# A nanobody against 6-carboxy-5,6,7,8-tetrahydropterin synthase

The target is 6-carboxy-5,6,7,8-tetrahydropterin synthase from a PVC group bacterium.

Target sequence: MKISKEFDWEMAHRLLDHESGCRNMHGHSYRMELEIEGEPDESGMIVDFDQVSKILRPLIAELDHSFLCDERDAVLIAFLREQDMKHKVVPFRTTVENLCTYFAGHLQTALAPISNVQGFSMRIYETARNSAVVDVKLREE

Starting nanobody, numbered sequentially rather than by an antibody scheme: QVQLVESGGALVQPGGSLRLSCAASGFTFNFNIIRWYRQAPGKEREWVAGMFVGSRSTSYEDSVKGRFTISRDDARNTVYLQMNSLKPEDTAVYYCNVELPVDYWGQGTQVTVSS

Predicted structure:
Amino acid sequence: MKISKEFDWEMAHRLLDHESGCRNMHGHSYRMELEIEGEPDESGMIVDFDQVSKILRPLIAELDHSFLCDERDAVLIAFLREQDMKHKVVPFRTTVENLCTYFAGHLQTALAPISNVQGFSMRIYETARNSAVVDVKLREE
Amino acid sequence: QVQLVESGGALVQPGGSLRLSCAASGFTFNFNIIRWYRQAPGKEREWVAGMFVGSRSTSYEDSVKGRFTISRDDARNTVYLQMNSLKPEDTAVYYCNVELPVDYWGQGTQVTVSS
Repeated sequence: MKISKEFDWEMAHRLLDHESGCRNMHGHSYRMELEIEGEPDESGMIVDFDQVSKILRPLIAELDHSFLCDERDAVLIAFLREQDMKHKVVPFRTTVENLCTYFAGHLQTALAPISNVQGFSMRIYETARNSAVVDVKLREE
Repeated sequence: QVQLVESGGALVQPGGSLRLSCAASGFTFNFNIIRWYRQAPGKEREWVAGMFVGSRSTSYEDSVKGRFTISRDDARNTVYLQMNSLKPEDTAVYYCNVELPVDYWGQGTQVTVSS
């Protein structure tokens, strides 16, 4: 059985050493589609939607209306710190693939103790038509 | 309880090598952001190297690029910083950090590069 939940946030970034317009600072309206697979427990739930929100909303709040910076981008980071602008620094190129993997890793850690959860599929859209998806198995069978 | 323990700091001559270890307990490294920082006397703590375990992405501060390598040993739940071609300016206390999603820090290990 599967349950689903959606999240969204506004975030800016740039891709270092990119040959296209993505090397400039720009923003996206990100959207996450999460699908959790498992067996309902004795309460009739796979997992409580409020529990899923408690895992993901703090991470989203850190990124919402913020800049996501590659740690190699010393110039941007110095500017944002000088101007006291909200930002987060990460050791990866800020592609939607890496962002999706980042969120999926946190969710995997949080859901691993929940025995009736089998896995999940997480999709993050950076535009209406462009997305990355990560599928995670928590149980071998 | 999450704990990080750094080890491997020593006194070495310029041009020498060291491997620092960061052993984790209370969690297993998986899809984590792991970083090494250093702090020299009278200076602010500075970022040295980072790894995103989920995509095997690594990044390095410019002055250590090509000399330092961050790596992971899954079997030992340990992250390493291999430091080659050491210079006196690399002298610092080195700290391991993990994001879960809050930051956890080790106590640090002293690296001294001097003749």

None of these binders has been made or tested, and every structure and binding effect described here is a prediction.

## CDR1 and the target's helix and strand

The sequence containing leucine in place of the binder's Asn32 is predicted to bind the target more tightly. Asparagine has no lasting contact here, whereas leucine rests against Gly105 and His106 on a target helix. Glycine has no side chain, so it probably leaves room for a nonpolar group to settle against the helix. The binder's Phe31 lets go of the target's Thr101 and Gly105, and its Ile33 leaves Val90, yet this design comes out ahead and becomes the parent sequence.

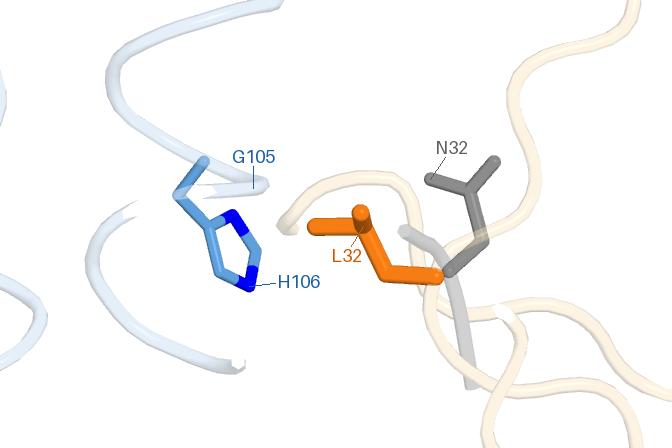
Leucine in place of Asn32 beside the target's Gly105 and His106, with the old side chain gray, the new one orange and target residues blue. In every panel, a dashed line is a polar contact in that particular model; a bond that most other predictions lack is treated as absent in the text.

For lysine in place of Arg35, also in CDR1, the predicted verdict is a severely impaired binder. Arginine forms a salt bridge with the target's Glu71 and a hydrogen bond to the backbone of Val89, on a strand. With lysine, no reliable complex emerges. The charge is unchanged, which suggests that the site needs the reach of arginine and its broad, hydrogen-bonding guanidinium group.

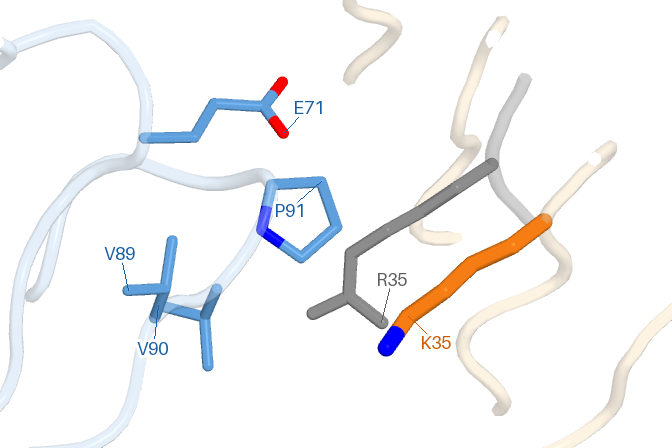
Lysine in place of Arg35, with the target's Glu71, Val89, Val90 and Pro91.

## CDR2 and the surface around the target's Phe92 and Thr101

By the model's reckoning, the variant with aspartate in place of Ser57 binds about as well as the parent sequence. Serine only grazes the target's Pro91 and Phe92. Aspartate leans on Phe92, forms salt bridges with Arg72 and Arg93, and hydrogen-bonds to the Arg93 backbone. These interactions may only just repay the cost of stripping water from charged groups, and the substitution is not kept.

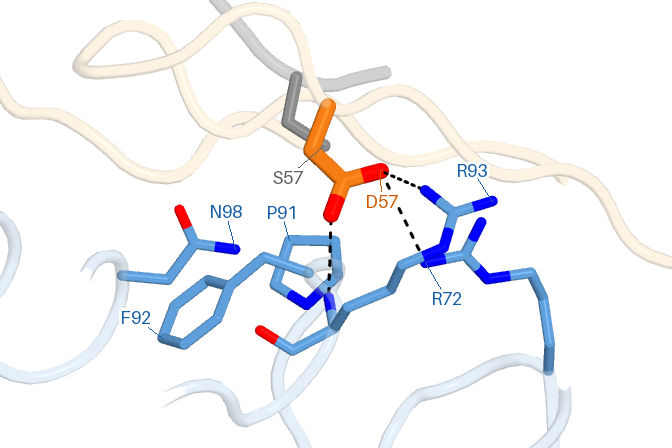
Aspartate in place of Ser57, with the target's Arg72, Pro91, Phe92, Arg93 and Asn98.

The design containing glutamate in place of Gly54 is expected to bind more loosely. Glycine just brushes the target's Thr101, while glutamate presses against it without finding a charged partner. The binder's Ser57 gains a hydrogen bond to the target's Pro91 backbone, and Ser59 trades contact with Arg72 for a hydrogen bond to Glu71. These contacts do not explain the decline, though the loop may depend on glycine's flexibility.

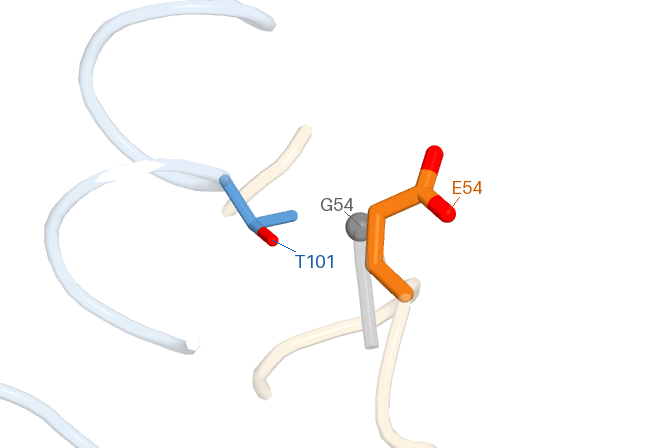
Glutamate in place of Gly54, next to the target's Thr101.

With threonine in place of Phe52, the computed verdict is a much poorer binder. The phenylalanine ring covers a patch formed by the target's Phe92, Asn98, Thr101 and Tyr102. The threonine variant cannot be placed on the target with confidence. Its short, partly polar side chain probably leaves this aromatic-rich patch unfilled.

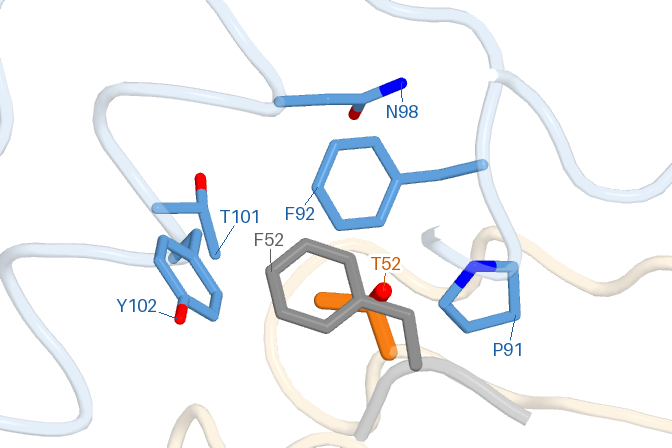
Threonine in place of Phe52, with the target's Pro91, Phe92, Asn98, Thr101 and Tyr102.

## CDR3 and the target's Lys88

The next design puts tyrosine in place of Glu99 and leucine in place of Pro101, and by the model's reckoning it is far weaker than the parent sequence. The binder's Glu99 makes a salt bridge with the target's Lys88 and a hydrogen bond to Tyr102, while Pro101 lightly touches Leu59 and His106. The variant has no dependable binding position. Losing the salt bridge is a plausible cause, but the effects of the two substitutions cannot be separated.

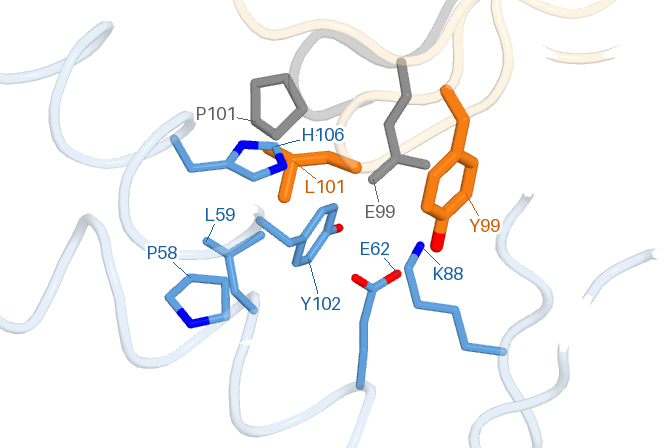
Tyrosine in place of Glu99 and leucine in place of Pro101, laid onto the parent sequence's pose near the target's Leu59, Glu62, Lys88, Tyr102 and His106.

## CDR2 and CDR1 along the target's Thr101 helix

The sequence containing glutamine in place of Met51 and histidine in place of Phe52 is predicted to bind far more loosely. Met51 has only a glancing contact with the target's Pro91, while Phe52 fills the patch between Phe92 and Tyr102. No convincing complex is found once both are changed. Histidine's smaller, more polar ring may suit that patch poorly, or glutamine may unsettle the loop.

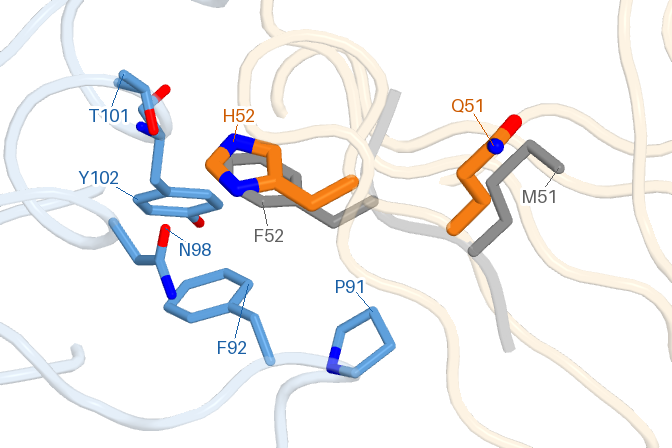
Glutamine in place of Met51 and histidine in place of Phe52, with the target's Pro91, Phe92, Asn98, Thr101 and Tyr102.

For asparagine in place of both Leu32 and Gly54, the modelled verdict is an impaired binder. Back at position 32, asparagine gives up leucine's hold on the target's Gly105 and His106 and only skims Thr109. Asn54, like glycine, scarcely meets Thr101. The binder's Phe31 returns to the target's Thr101 and Gly105 and adds Gln108, while Ser59 loses Arg72. Undoing the leucine substitution could account for the decline, so the effect of Asn54 remains uncertain.

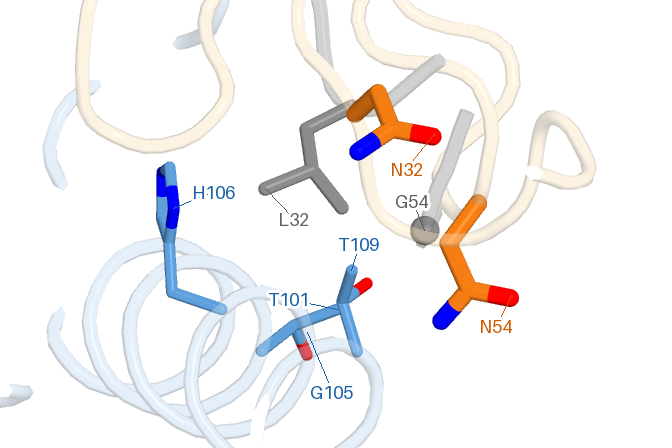
Asparagine in place of Leu32 and of Gly54, with the target's Thr101, Gly105, His106 and Thr109.

In the model, the variant with alanine in place of Gly54 is a weaker binder than the parent sequence. Both residues make only faint contact with the target's Thr101, although the binder's Glu99 now sits near the like-charged Glu62. Since a lone methyl group and a glutamate are both unfavorable, position 54 may need a backbone shape that glycine adopts most easily.

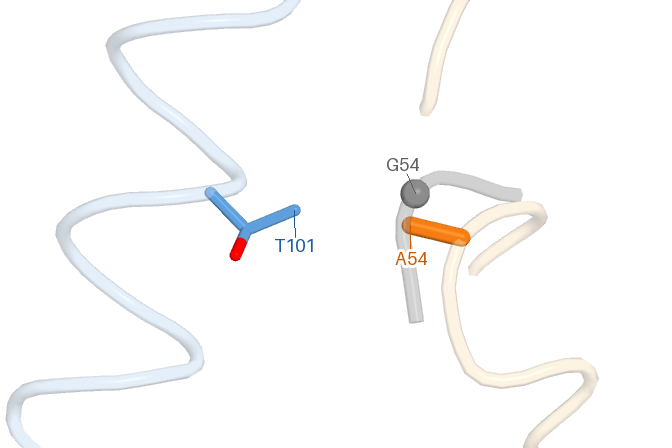
Alanine in place of Gly54, next to the target's Thr101.

The design containing methionine in place of Phe52 is expected to bind more tightly. Methionine covers the same target residues as the ring: Phe92, Asn98, Thr101 and Tyr102. The binder's Leu32 also now reaches Tyr102. A long, flexible, nonpolar chain may mold to the patch better than a rigid ring, while filling space that threonine cannot. This design becomes the parent sequence.

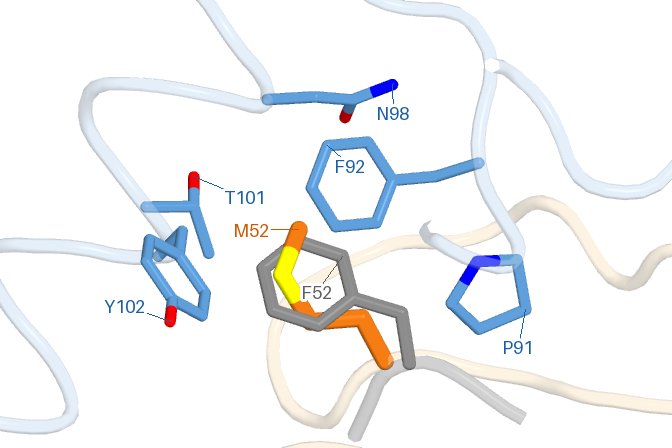
Methionine in place of Phe52, with the target's Pro91, Phe92, Asn98, Thr101 and Tyr102.

## CDR1 and CDR3 around the target's His106

With isoleucine in place of Leu32 and phenylalanine in place of Pro101, the predicted verdict is an improved binder. Isoleucine keeps leucine's contacts with the target's Tyr102, Gly105 and His106. Where proline hardly reaches His106, phenylalanine lies against Ile55, Leu59 and His106. Its backbone also hydrogen-bonds to His106, and the binder's Leu100 meets Thr109.

The binder's Arg35 and Glu99 now sit near like charges, the target's Lys88 and Glu62 respectively. Covering nonpolar helix surface plausibly outweighs this, though neither substitution can be credited alone. Both are carried into the new parent sequence.

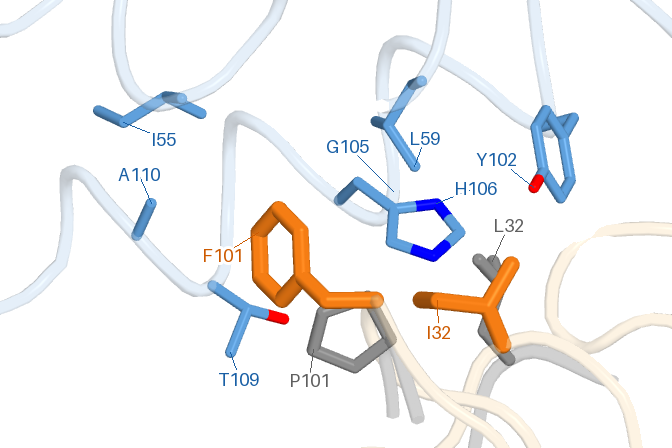
Isoleucine in place of Leu32 and phenylalanine in place of Pro101, with the target's Ile55, Leu59, Tyr102, Gly105, His106 and Thr109.

## The target's Pro91 loop and neighboring helices

Another design has arginine in place of Ser59 and tyrosine in place of Glu99, and the model rates it far below the parent sequence. Ser59, in CDR2, nestles against the target's Pro91, while Glu99 bonds to Lys88 and Tyr102. The variant finds no credible fit. Both designs with Tyr99 behave this way, which points toward a need for glutamate, but that substitution never appears alone. Arginine might also crowd the target's loop.

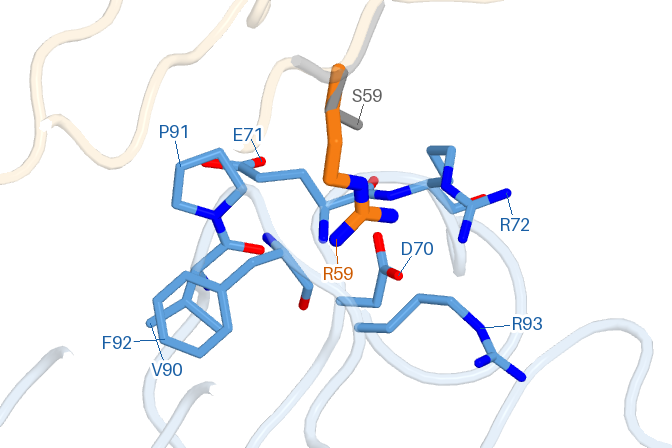
Arginine in place of Ser59, laid onto the parent sequence's pose near the target's Glu71, Arg72, Pro91, Phe92 and Arg93.

The sequence containing histidine in place of Ile32 and isoleucine in place of Met52 is predicted to bind much more loosely. His32 hydrogen-bonds to the target's Thr109 but abandons Tyr102, Gly105 and His106. The shorter, branched Ile52 keeps Phe92, Thr101 and Tyr102 but misses Asn98. The binder's Trp47 loses the target's Arg72, and Phe31 moves onto Thr101, Gly105 and Val134. Although the like-charge pairs separate, poorer packing at either substituted position probably matters more.

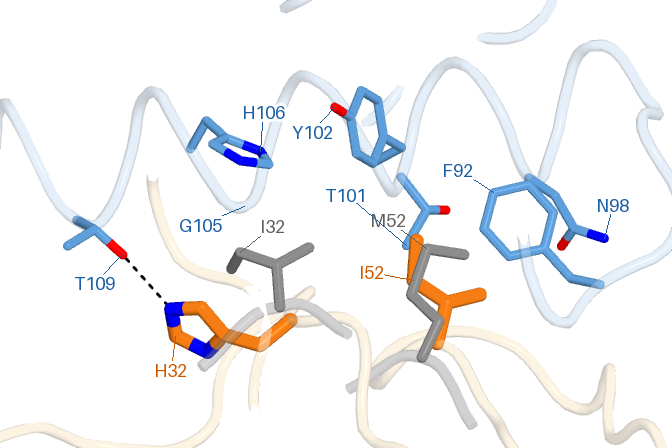
Histidine in place of Ile32 and isoleucine in place of Met52, with the target's Phe92, Asn98, Thr101, Tyr102, Gly105, His106 and Thr109.

For tyrosine in place of Ile33 in CDR1, the computed verdict is a greatly impaired binder. Isoleucine fits against the target's Pro91 and Tyr102, whereas the tyrosine variant yields no trustworthy complex. The space is probably too tight for a large ring with a hydroxyl group.

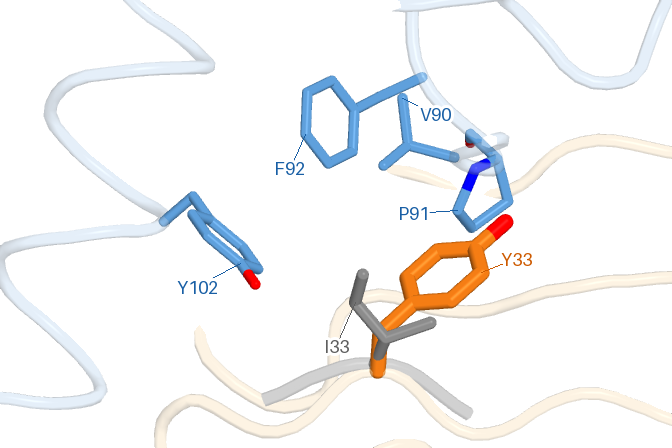
Tyrosine in place of Ile33, laid onto the parent sequence's pose near the target's Val90, Pro91, Phe92 and Tyr102.

By the model's reckoning, the variant with glutamine in place of Phe101 is weaker than the parent sequence. Glutamine loses the target's Ile55 and Leu59 and the backbone hydrogen bond, keeping only a light touch on His106. The binder's Leu100 also leaves Thr109. Glu99 gains packing against the target's Tyr102 and His106 and a hydrogen bond to the latter, and the like-charge pairs separate, but this does not compensate. With Ile32 unchanged, the result supports a role for phenylalanine's nonpolar bulk.

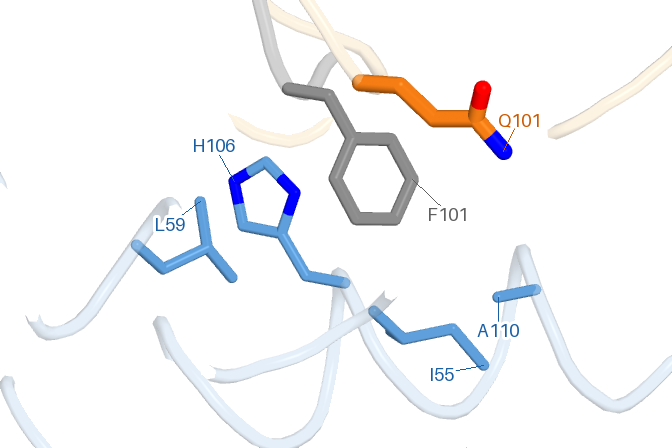
Glutamine in place of Phe101, with the target's Ile55, Leu59, His106 and Ala110.

## The whole interface

The best design overall has isoleucine in place of Asn32, methionine in place of Phe52 and phenylalanine in place of Pro101. Its interface is modelled with confidence, and it is predicted to bind far better than the starting nanobody.

Final sequence: QVQLVESGGALVQPGGSLRLSCAASGFTFNFIIIRWYRQAPGKEREWVAGMMVGSRSTSYEDSVKGRFTISRDDARNTVYLQMNSLKPEDTAVYYCNVELFVDYWGQGTQVTVSS

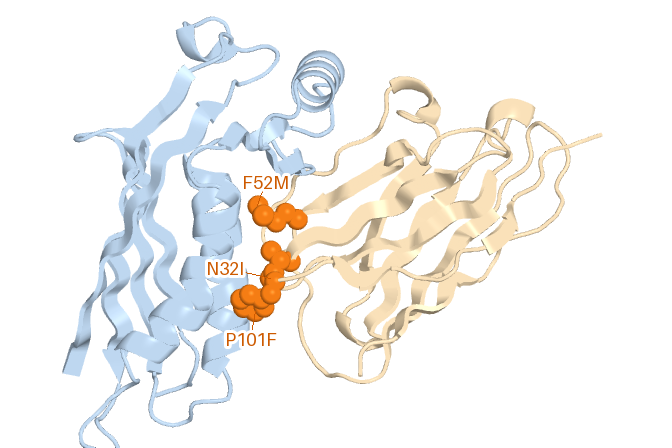
The final complex, with the target pale blue, the binder pale orange and the side chains that differ from the start as orange spheres.

The predictions favor a binder that covers the target's helices and neighboring loop with well-fitted nonpolar side chains. Position 32 suits leucine or isoleucine against the target's Gly105 and His106. Position 52 suits methionine, ahead of phenylalanine, between Phe92 and Tyr102. Phenylalanine at 101 reaches the target's Ile55 and Leu59, and a compact isoleucine at 33 fits beside Pro91.

They also favor keeping the binder's Arg35 for the target's Glu71 and Val89, Gly54 in the CDR2 loop and, less certainly, Glu99 for Lys88 and Tyr102. Extra salt bridges from position 57 bring no clear predicted gain. The substitutions to avoid are lysine at 35, tyrosine at 33, added side chains at 54, and polar residues at 32, 52 or 101.